# Reading a nanobody's interface with Mimivirus thioredoxin-like protein R548

A leucine stands at the start of a helix in Mimivirus thioredoxin-like protein R548, offering a hydrophobic side chain to the nanobody modelled against it.

Target sequence: MSKDSVETNTIINTIDNTNDNTTNITKKNSVEEIITLNDFSTALGDESKGLVIIDFFTTWCGPCKRIAPDYIRMAEKYPTVSFYKINAENENLANIVAACEIVSLPTFCFFKAGKYIGRFVNADPVGLEKSIVESSQ

Starting nanobody: EVQLVESGGGLVQPGGSLTLSCAASGFTFSSYLMAWYRQAPGKKRELVAFIDSSGFKFYMDSVKGRFTISRDNAKNSVYLQMNSLRAEDTAVYYCAALRPGSPELSWGQGTLVTVSS

In silico complex, binder last:
């Protein structure tokens, strides 16, 4: 995606340094895995973030694997949205998985200002992307 | 070394209130996530609430609206205000601390809360 990203909120590109040997110098639009309770609290508690999405997955889930590349692409396309994932079998987060009432995989839970606002279930990239755009407002 | 000492447990009737306190030492308190867990007889220890270093608070649904977690970094203490107590809240309550970047909690020894008519 170009520096002009999605029409509304673009992380400004101050440099053309596009990266022979670069590691995303100015841009951190990737999917981050939440592994600890600290990671979870940081993801939800950072007031500078707009929409926060958490993909609940497991390593054995075929549909989760199939949509994962699309989720990564969406993270790059929507730099004002924070994209995370949680392995639903991570024992350090079992209470979080239970609190989010995860009953099918993948489930994408949406948060704003630390508050749950909805979810998208299904490995449907078109539907997920529409939900993201609608929730970004 | 992380040291966590809970206090404030006791016997209370349903509908009553208690405040639990946890005094912390041996670490940089202000940078740690602090949590309360509880364990009822015959059950697994479960998260009740946490408060991180920025003040973000999270509650399990079973206690939301009844319990309030807070911290006082000047006193190296975390608190749990428990209102509208129910018999199902009977448990040993544990203070826990989580170092930034670590998956593993450090635990206090617990304080017993009994809610009984």
């Amino acid at each position: 995606m170009s520096k002009d990203s999605v029409e509304t909120n673009t992380i400004i590109n101050t440099i053309d340094n596009t990266n022979d040997n670069t590691t995303n110098i100015t841009k951190k639009n990737s999917v981050e895995e939440i592994i600890t309770l600290n990671d979870f609290s940081t993801a939800l508690g950072d007031e500078s973030k707009g929409l926060v999405i958490i993909d609940f997955f497991t390593t054995w889930c075929g549909p989760c694997k199939r949509i994962a590349p699309d989720y990564i692409r969406m993270a790059e396309k929507y730099p004002t949205v924070s994209f995370y994932k949680i392995n639903a079998e991570n024992e350090n987060l079992a209470n979080i998985v239970a609190a989010c009432e995860i009953v099918s995989l993948p489930t994408f839970c949406f948060f704003k200002a630390g508050k749950y606002i909805g979810r998208f279930v299904n490995a449907d990239p078109v539907g997920l992307e529409k939900s993201i755009v609608e929730s970004s407002q | 070394e992380v040291q966590l000492v809970e206090s404030g447990g006791g016997l209370v009737q349903p509908g009553g209130s208690l405040t639990l306190s946890c005094a912390a030492s041996g670490f940089t308190f202000s940078s740690y996530l602090m949590a309360w867990y509880r364990q009822a007889p015959g059950k697994k220890r479960e998260l009740v609430a946490f408060i991180d270093s920025s003040g973000f608070k999270f509650y399990m649904d079973s206690v939301k609206g009844r319990f309030t977690i807070s911290r006082d970094n000047a006193k190296n203490s975390v608190y749990l205000q428990m209102n509208s107590l129910r018999a199902e809240d009977t448990a040993v309550y544990y203070c826990a601390a989580l170092r930034p970047g670590s998956p593993e909690l450090s635990w206090g020894q617990g304080t017993l809360v009994t809610v009984s008519s």

That leucine, target L37, meets binder L33, F50 and L98. Farther along the helix, target S41 hydrogen-bonds to binder D52. Numbering is sequential along each chain and follows no antibody scheme.

All structures here are computed, and each mutation's effect is inferred from a prediction rather than measured. Every mutant is compared with the parent sequence, meaning the best design so far.

## 1. F50Y/L98Y

Q: What happens with tyrosines in both CDR2 and CDR3?

A: Predicted affinity decreases sharply, and the parent sequence stays. Y50 keeps the phenylalanine's contacts with target L37, F40 and S41, but Y98 retains only L37 of the leucine's partners, L37 and N38. The pose shifts, and binder F56 loses target S41. Either larger side chain could be responsible.

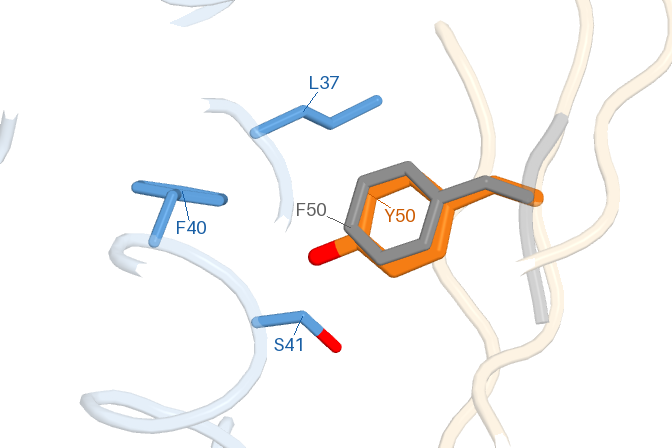
F50Y beside target L37, F40 and S41, with the old side chain gray, the new one orange and target residues blue. In every panel, a dashed line is a polar contact in that particular model; the description keeps to bonds found in a majority of the models.

## 2. F56R

Q: How does arginine fare in place of this CDR2 phenylalanine?

A: It causes a large decrease in predicted affinity and is discarded. F56 lies against target S41, L44 and G45, whereas the mutant cannot be placed reliably. This uncharged patch probably suits a flat ring better than a flexible, charged chain.

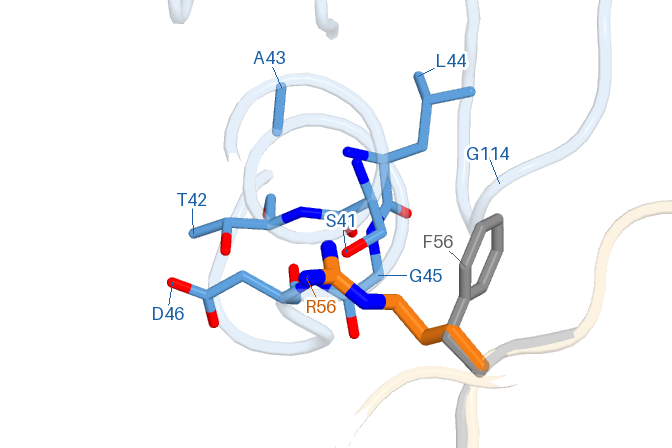
F56R, overlaid on the parent's pose, near target S41, L44 and G45.

## 3. R99T/P103G

Q: What follows when CDR3 trades arginine for threonine and proline for glycine?

A: Predicted affinity increases, and both mutations enter the parent sequence. T99 preserves the hydrogen bond to target N38, which uses the binder's backbone and so needs no arginine. Position 103 grazes target T36 and N92 before, and T36 and N38 afterward. These small differences do not explain the gain.

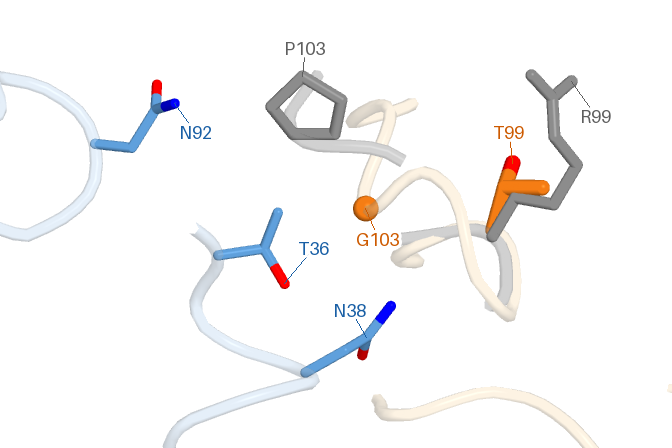
R99T and P103G with target T36, N38 and N92.

## 4. L33V

Q: What does shortening this CDR1 side chain do?

A: Predicted affinity decreases steeply, so L33 stays. The leucine rests on target L37, while valine leaves the binding pose uncertain. Shorter and branched nearer the backbone, valine may fail to reach its hydrophobic partner.

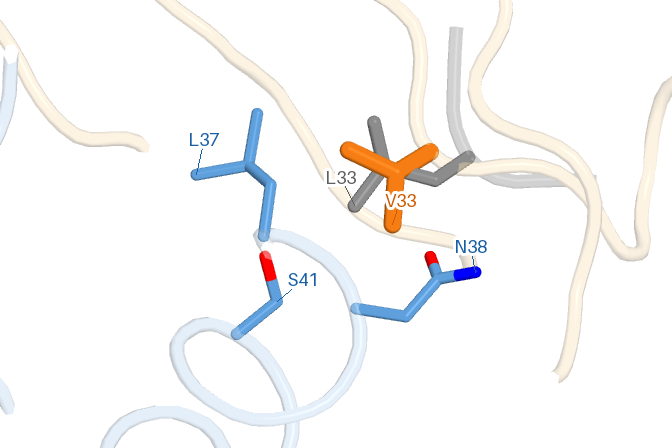
L33V with target L37, N38 and S41.

## 5. F56W/G103P

Q: How does a larger CDR2 ring combine with proline's return to CDR3?

A: Predicted affinity is about unchanged, and neither mutation is kept. W56 covers target S41, L44 and G45, as F56 does. P103 settles against target T36, which glycine only brushes. Binder L33 gains contact with target N38, but binder T99 loses its hydrogen bond there, so gains and losses may cancel.

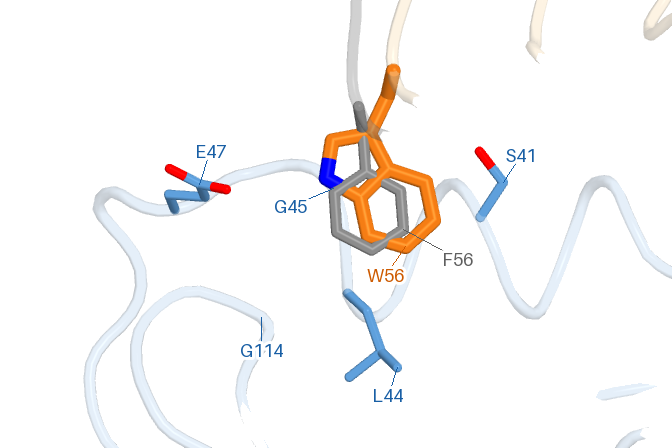
F56W near target S41, L44 and G45.

## 6. K57P/L98Q

Q: What comes of proline in CDR2 and glutamine in CDR3?

A: A large decrease in predicted affinity rules out the pair. In the parent sequence, K57 has no stable target partner and L98 touches target L37 and N38. The mutant has no dependable pose. Proline might distort CDR2, or glutamine might sacrifice useful packing.

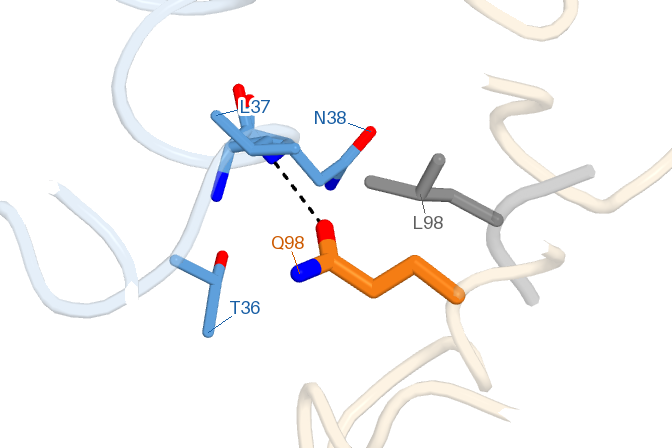
L98Q with target T36, L37 and N38.

## 7. L98E/G103P

Q: What if CDR3 takes a glutamate and regains its proline?

A: Predicted affinity increases, making this the parent sequence. E98 keeps the leucine's contacts with target L37 and N38 and adds hydrogen bonds to their backbone. A helix's first turn has unpaired NH groups, plausibly a good match for a carboxylate.

Where G103 only skims the target, P103 makes a backbone hydrogen bond to target N92. In the shifted pose, target N38 gains contact with binder L33 and loses its bond to binder T99, and binder D61 leaves the like-charged target E101. Both mutations may contribute.

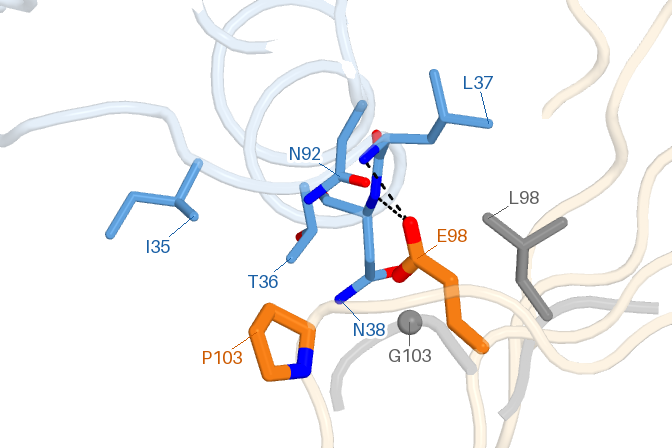
L98E and G103P with target T36, L37, N38 and N92.

## 8. D52S/E98R

Q: How does the binder respond when two acidic residues become serine and arginine?

A: Its predicted affinity decreases greatly, and both acids stay. D52 bonds to target S41 and E98 to the helix backbone, but the mutant yields no trustworthy pose. Serine may be too short, and arginine cannot replace glutamate as a hydrogen-bond acceptor.

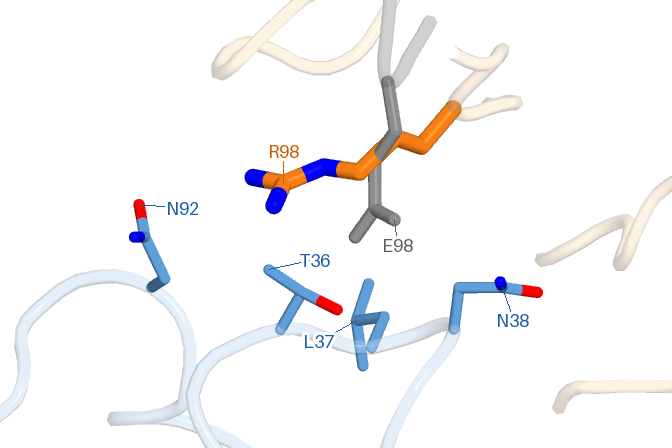
E98R with target T36, L37, N38 and N92.

## 9. D52N/F56Y

Q: What is the effect of two conservative mutations in CDR2?

A: Predicted affinity holds roughly level, and the parent sequence stands. N52 keeps the hydrogen bond to target S41, suggesting that this bond needs no charge. Y56 adds target L44 to the phenylalanine's current partners, S41 and G45, while binder F50 loses target F40 as the pose moves.

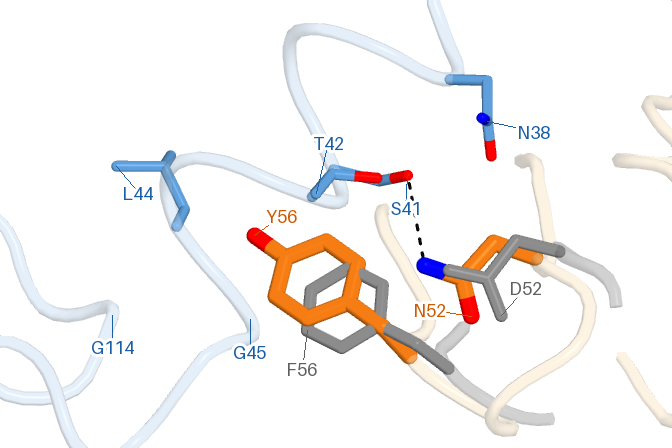
D52N and F56Y near target S41, L44 and G45.

## 10. E98F

Q: What happens when phenylalanine alone replaces the CDR3 glutamate?

A: Predicted affinity decreases sharply, so E98 remains. F98 touches target L37, but its ring cannot form the hydrogen bonds to the L37 and N38 backbone. The pose shifts, returning binder D61 to the vicinity of target E101. Although binder T99 recovers its bond to target N38, that apparently cannot replace the glutamate's bonds.

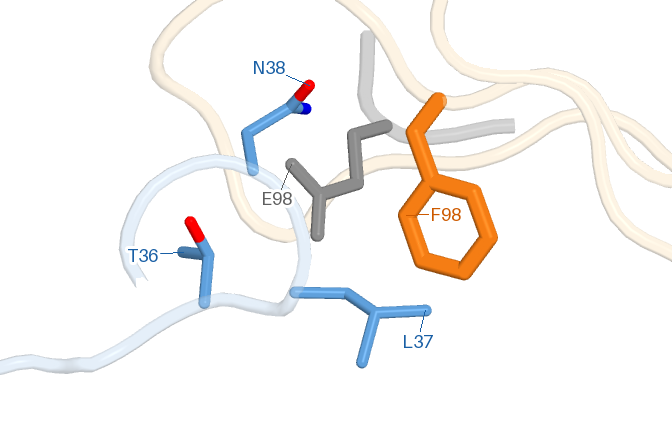
E98F with target T36, L37 and N38.

## 11. D52H/E98H

Q: How do histidines fare at these two acidic positions?

A: They bring a steep decrease in predicted affinity and are dropped. No reliable pose emerges to preserve the bonds to target S41 and the L37 and N38 backbone. Histidine can hydrogen-bond, but its ring may have an unsuitable shape or reach at either site.

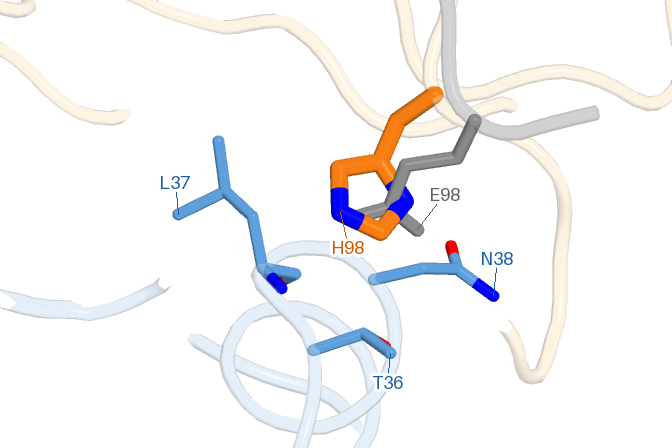
E98H with target T36, L37 and N38.

## 12. F58W/E98V

Q: What results from tryptophan in CDR2 with valine in CDR3?

A: Predicted affinity decreases, leaving the parent sequence in place. W58 meets target F40 and I96, just as F58 does. V98 loses the glutamate's hydrogen bonds and hardly reaches target L37 and N38, though binder T99 bonds to N38 in the altered pose. The contacts point toward valine as the cause without clearing tryptophan.

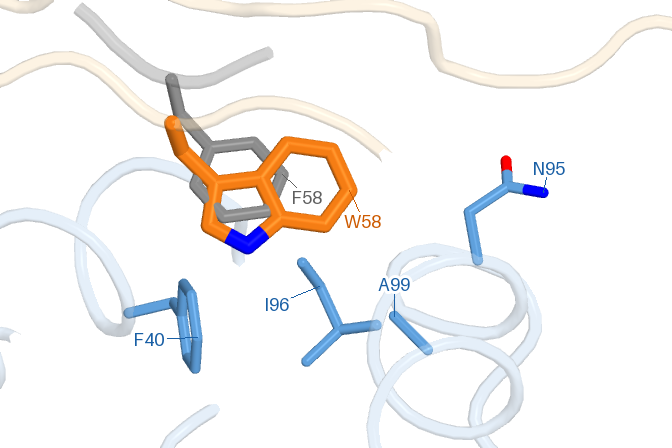
F58W with target F40, N95, I96 and A99.

## 13. D52F/S54M

Q: What if two small polar CDR2 residues become hydrophobic?

A: Predicted affinity decreases greatly, and the mutant is set aside. D52 bonds to target S41 and S54 touches target K3, whereas the mutant's placement is uncertain. Phenylalanine cannot supply that hydrogen bond, and either bulkier residue might crowd the interface.

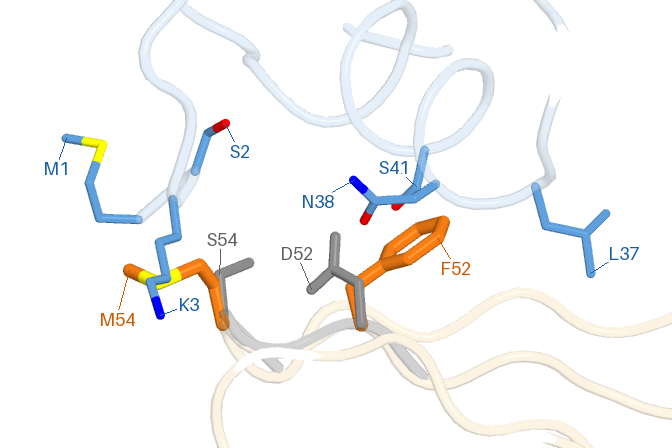
D52F and S54M, overlaid on the parent's pose, near target K3, L37, N38 and S41.

## 14. S31V/E98D

Q: How does valine in CDR1 pair with a shorter acid in CDR3?

A: The pair decreases predicted affinity and is not kept. Neither S31 nor V31 contacts the target consistently. D98 still bonds to the backbone of target L37 and N38, but the glutamate's packing there disappears and the pose shifts. Its extra methylene may therefore matter, although an indirect effect of V31 remains possible.

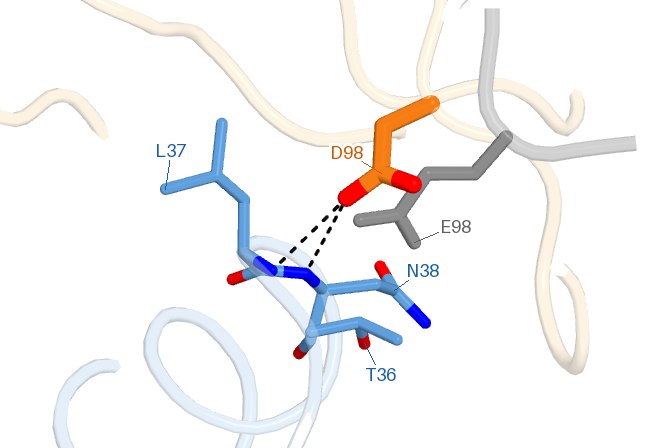
E98D with target T36, L37 and N38.

## 15. F56W

Q: What does this CDR2 tryptophan do on its own in the current parent sequence?

A: Predicted affinity increases, and W56 is carried forward. It spans target S41, L44 and G45, whereas F56 here misses L44, so broader coverage plausibly helps. As the pose adjusts, binder E98 and P103 gain packing against target T36. Binder F50 loses target F40, E98 stops packing against target N38, and binder D61 nears target E101. The neutral result in mutant 5, which has L98 and also changes position 103, suggests that context matters.

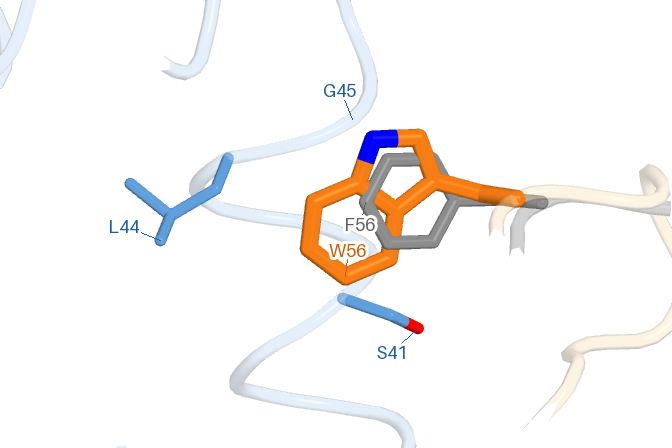
F56W with target S41, L44 and G45.

## 16. W56L

Q: How does an aliphatic side chain compare at the same position?

A: With leucine, predicted affinity decreases, so W56 stays. L56 reaches only target G45, giving up S41 and L44, and binder E98 and P103 lose their packing against target T36 in the shifted pose. Hydrophobicity without a broad ring seems insufficient.

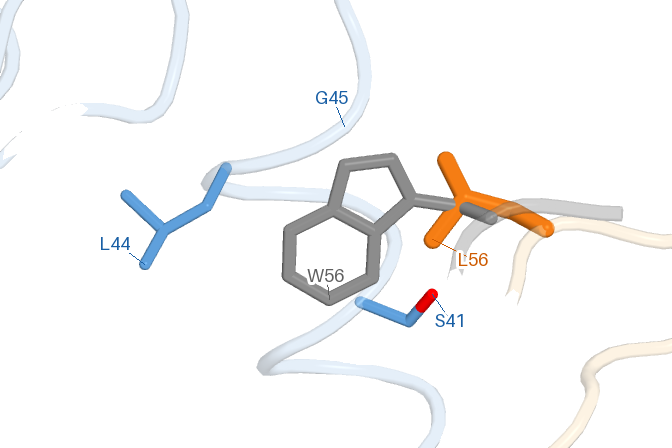
W56L with target S41, L44 and G45.

## What this target wants

The best design is mutant 15, which carries F56W/L98E/R99T and has far higher predicted affinity than the start.

Final nanobody: EVQLVESGGGLVQPGGSLTLSCAASGFTFSSYLMAWYRQAPGKKRELVAFIDSSGWKFYMDSVKGRFTISRDNAKNSVYLQMNSLRAEDTAVYYCAAETPGSPELSWGQGTLVTVSS

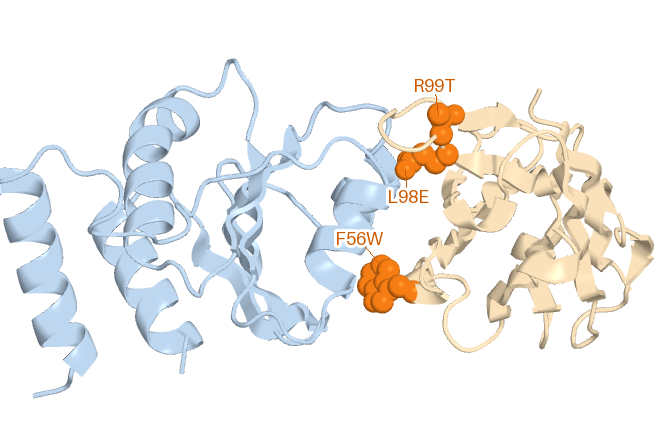
The final complex, with the target pale blue, the binder pale orange and side chains that differ from the start as orange spheres.

The predictions favor glutamate at binder position 98, long enough to pack at the start of the target helix while bonding to the backbone of L37 and N38. They also favor a broad aromatic at 56, preferably tryptophan, over target S41, L44 and G45, and leucine at 33 against target L37. Position 52 appears suited to a compact hydrogen-bond partner for target S41, either aspartate or asparagine.

Binder F50 and F58 supply further aromatic packing, F50 against target L37 and S41 and F58 against F40 and I96. Framework L47 and M60 cover the region of target N95 and A99, while binder P103 rests on target T36 and N92.

Single mutations argue against valine at 33, arginine or leucine at 56, and phenylalanine at 98. With less certainty, paired mutations also disfavor serine or bulky rings at 52 and the other replacements tried for E98.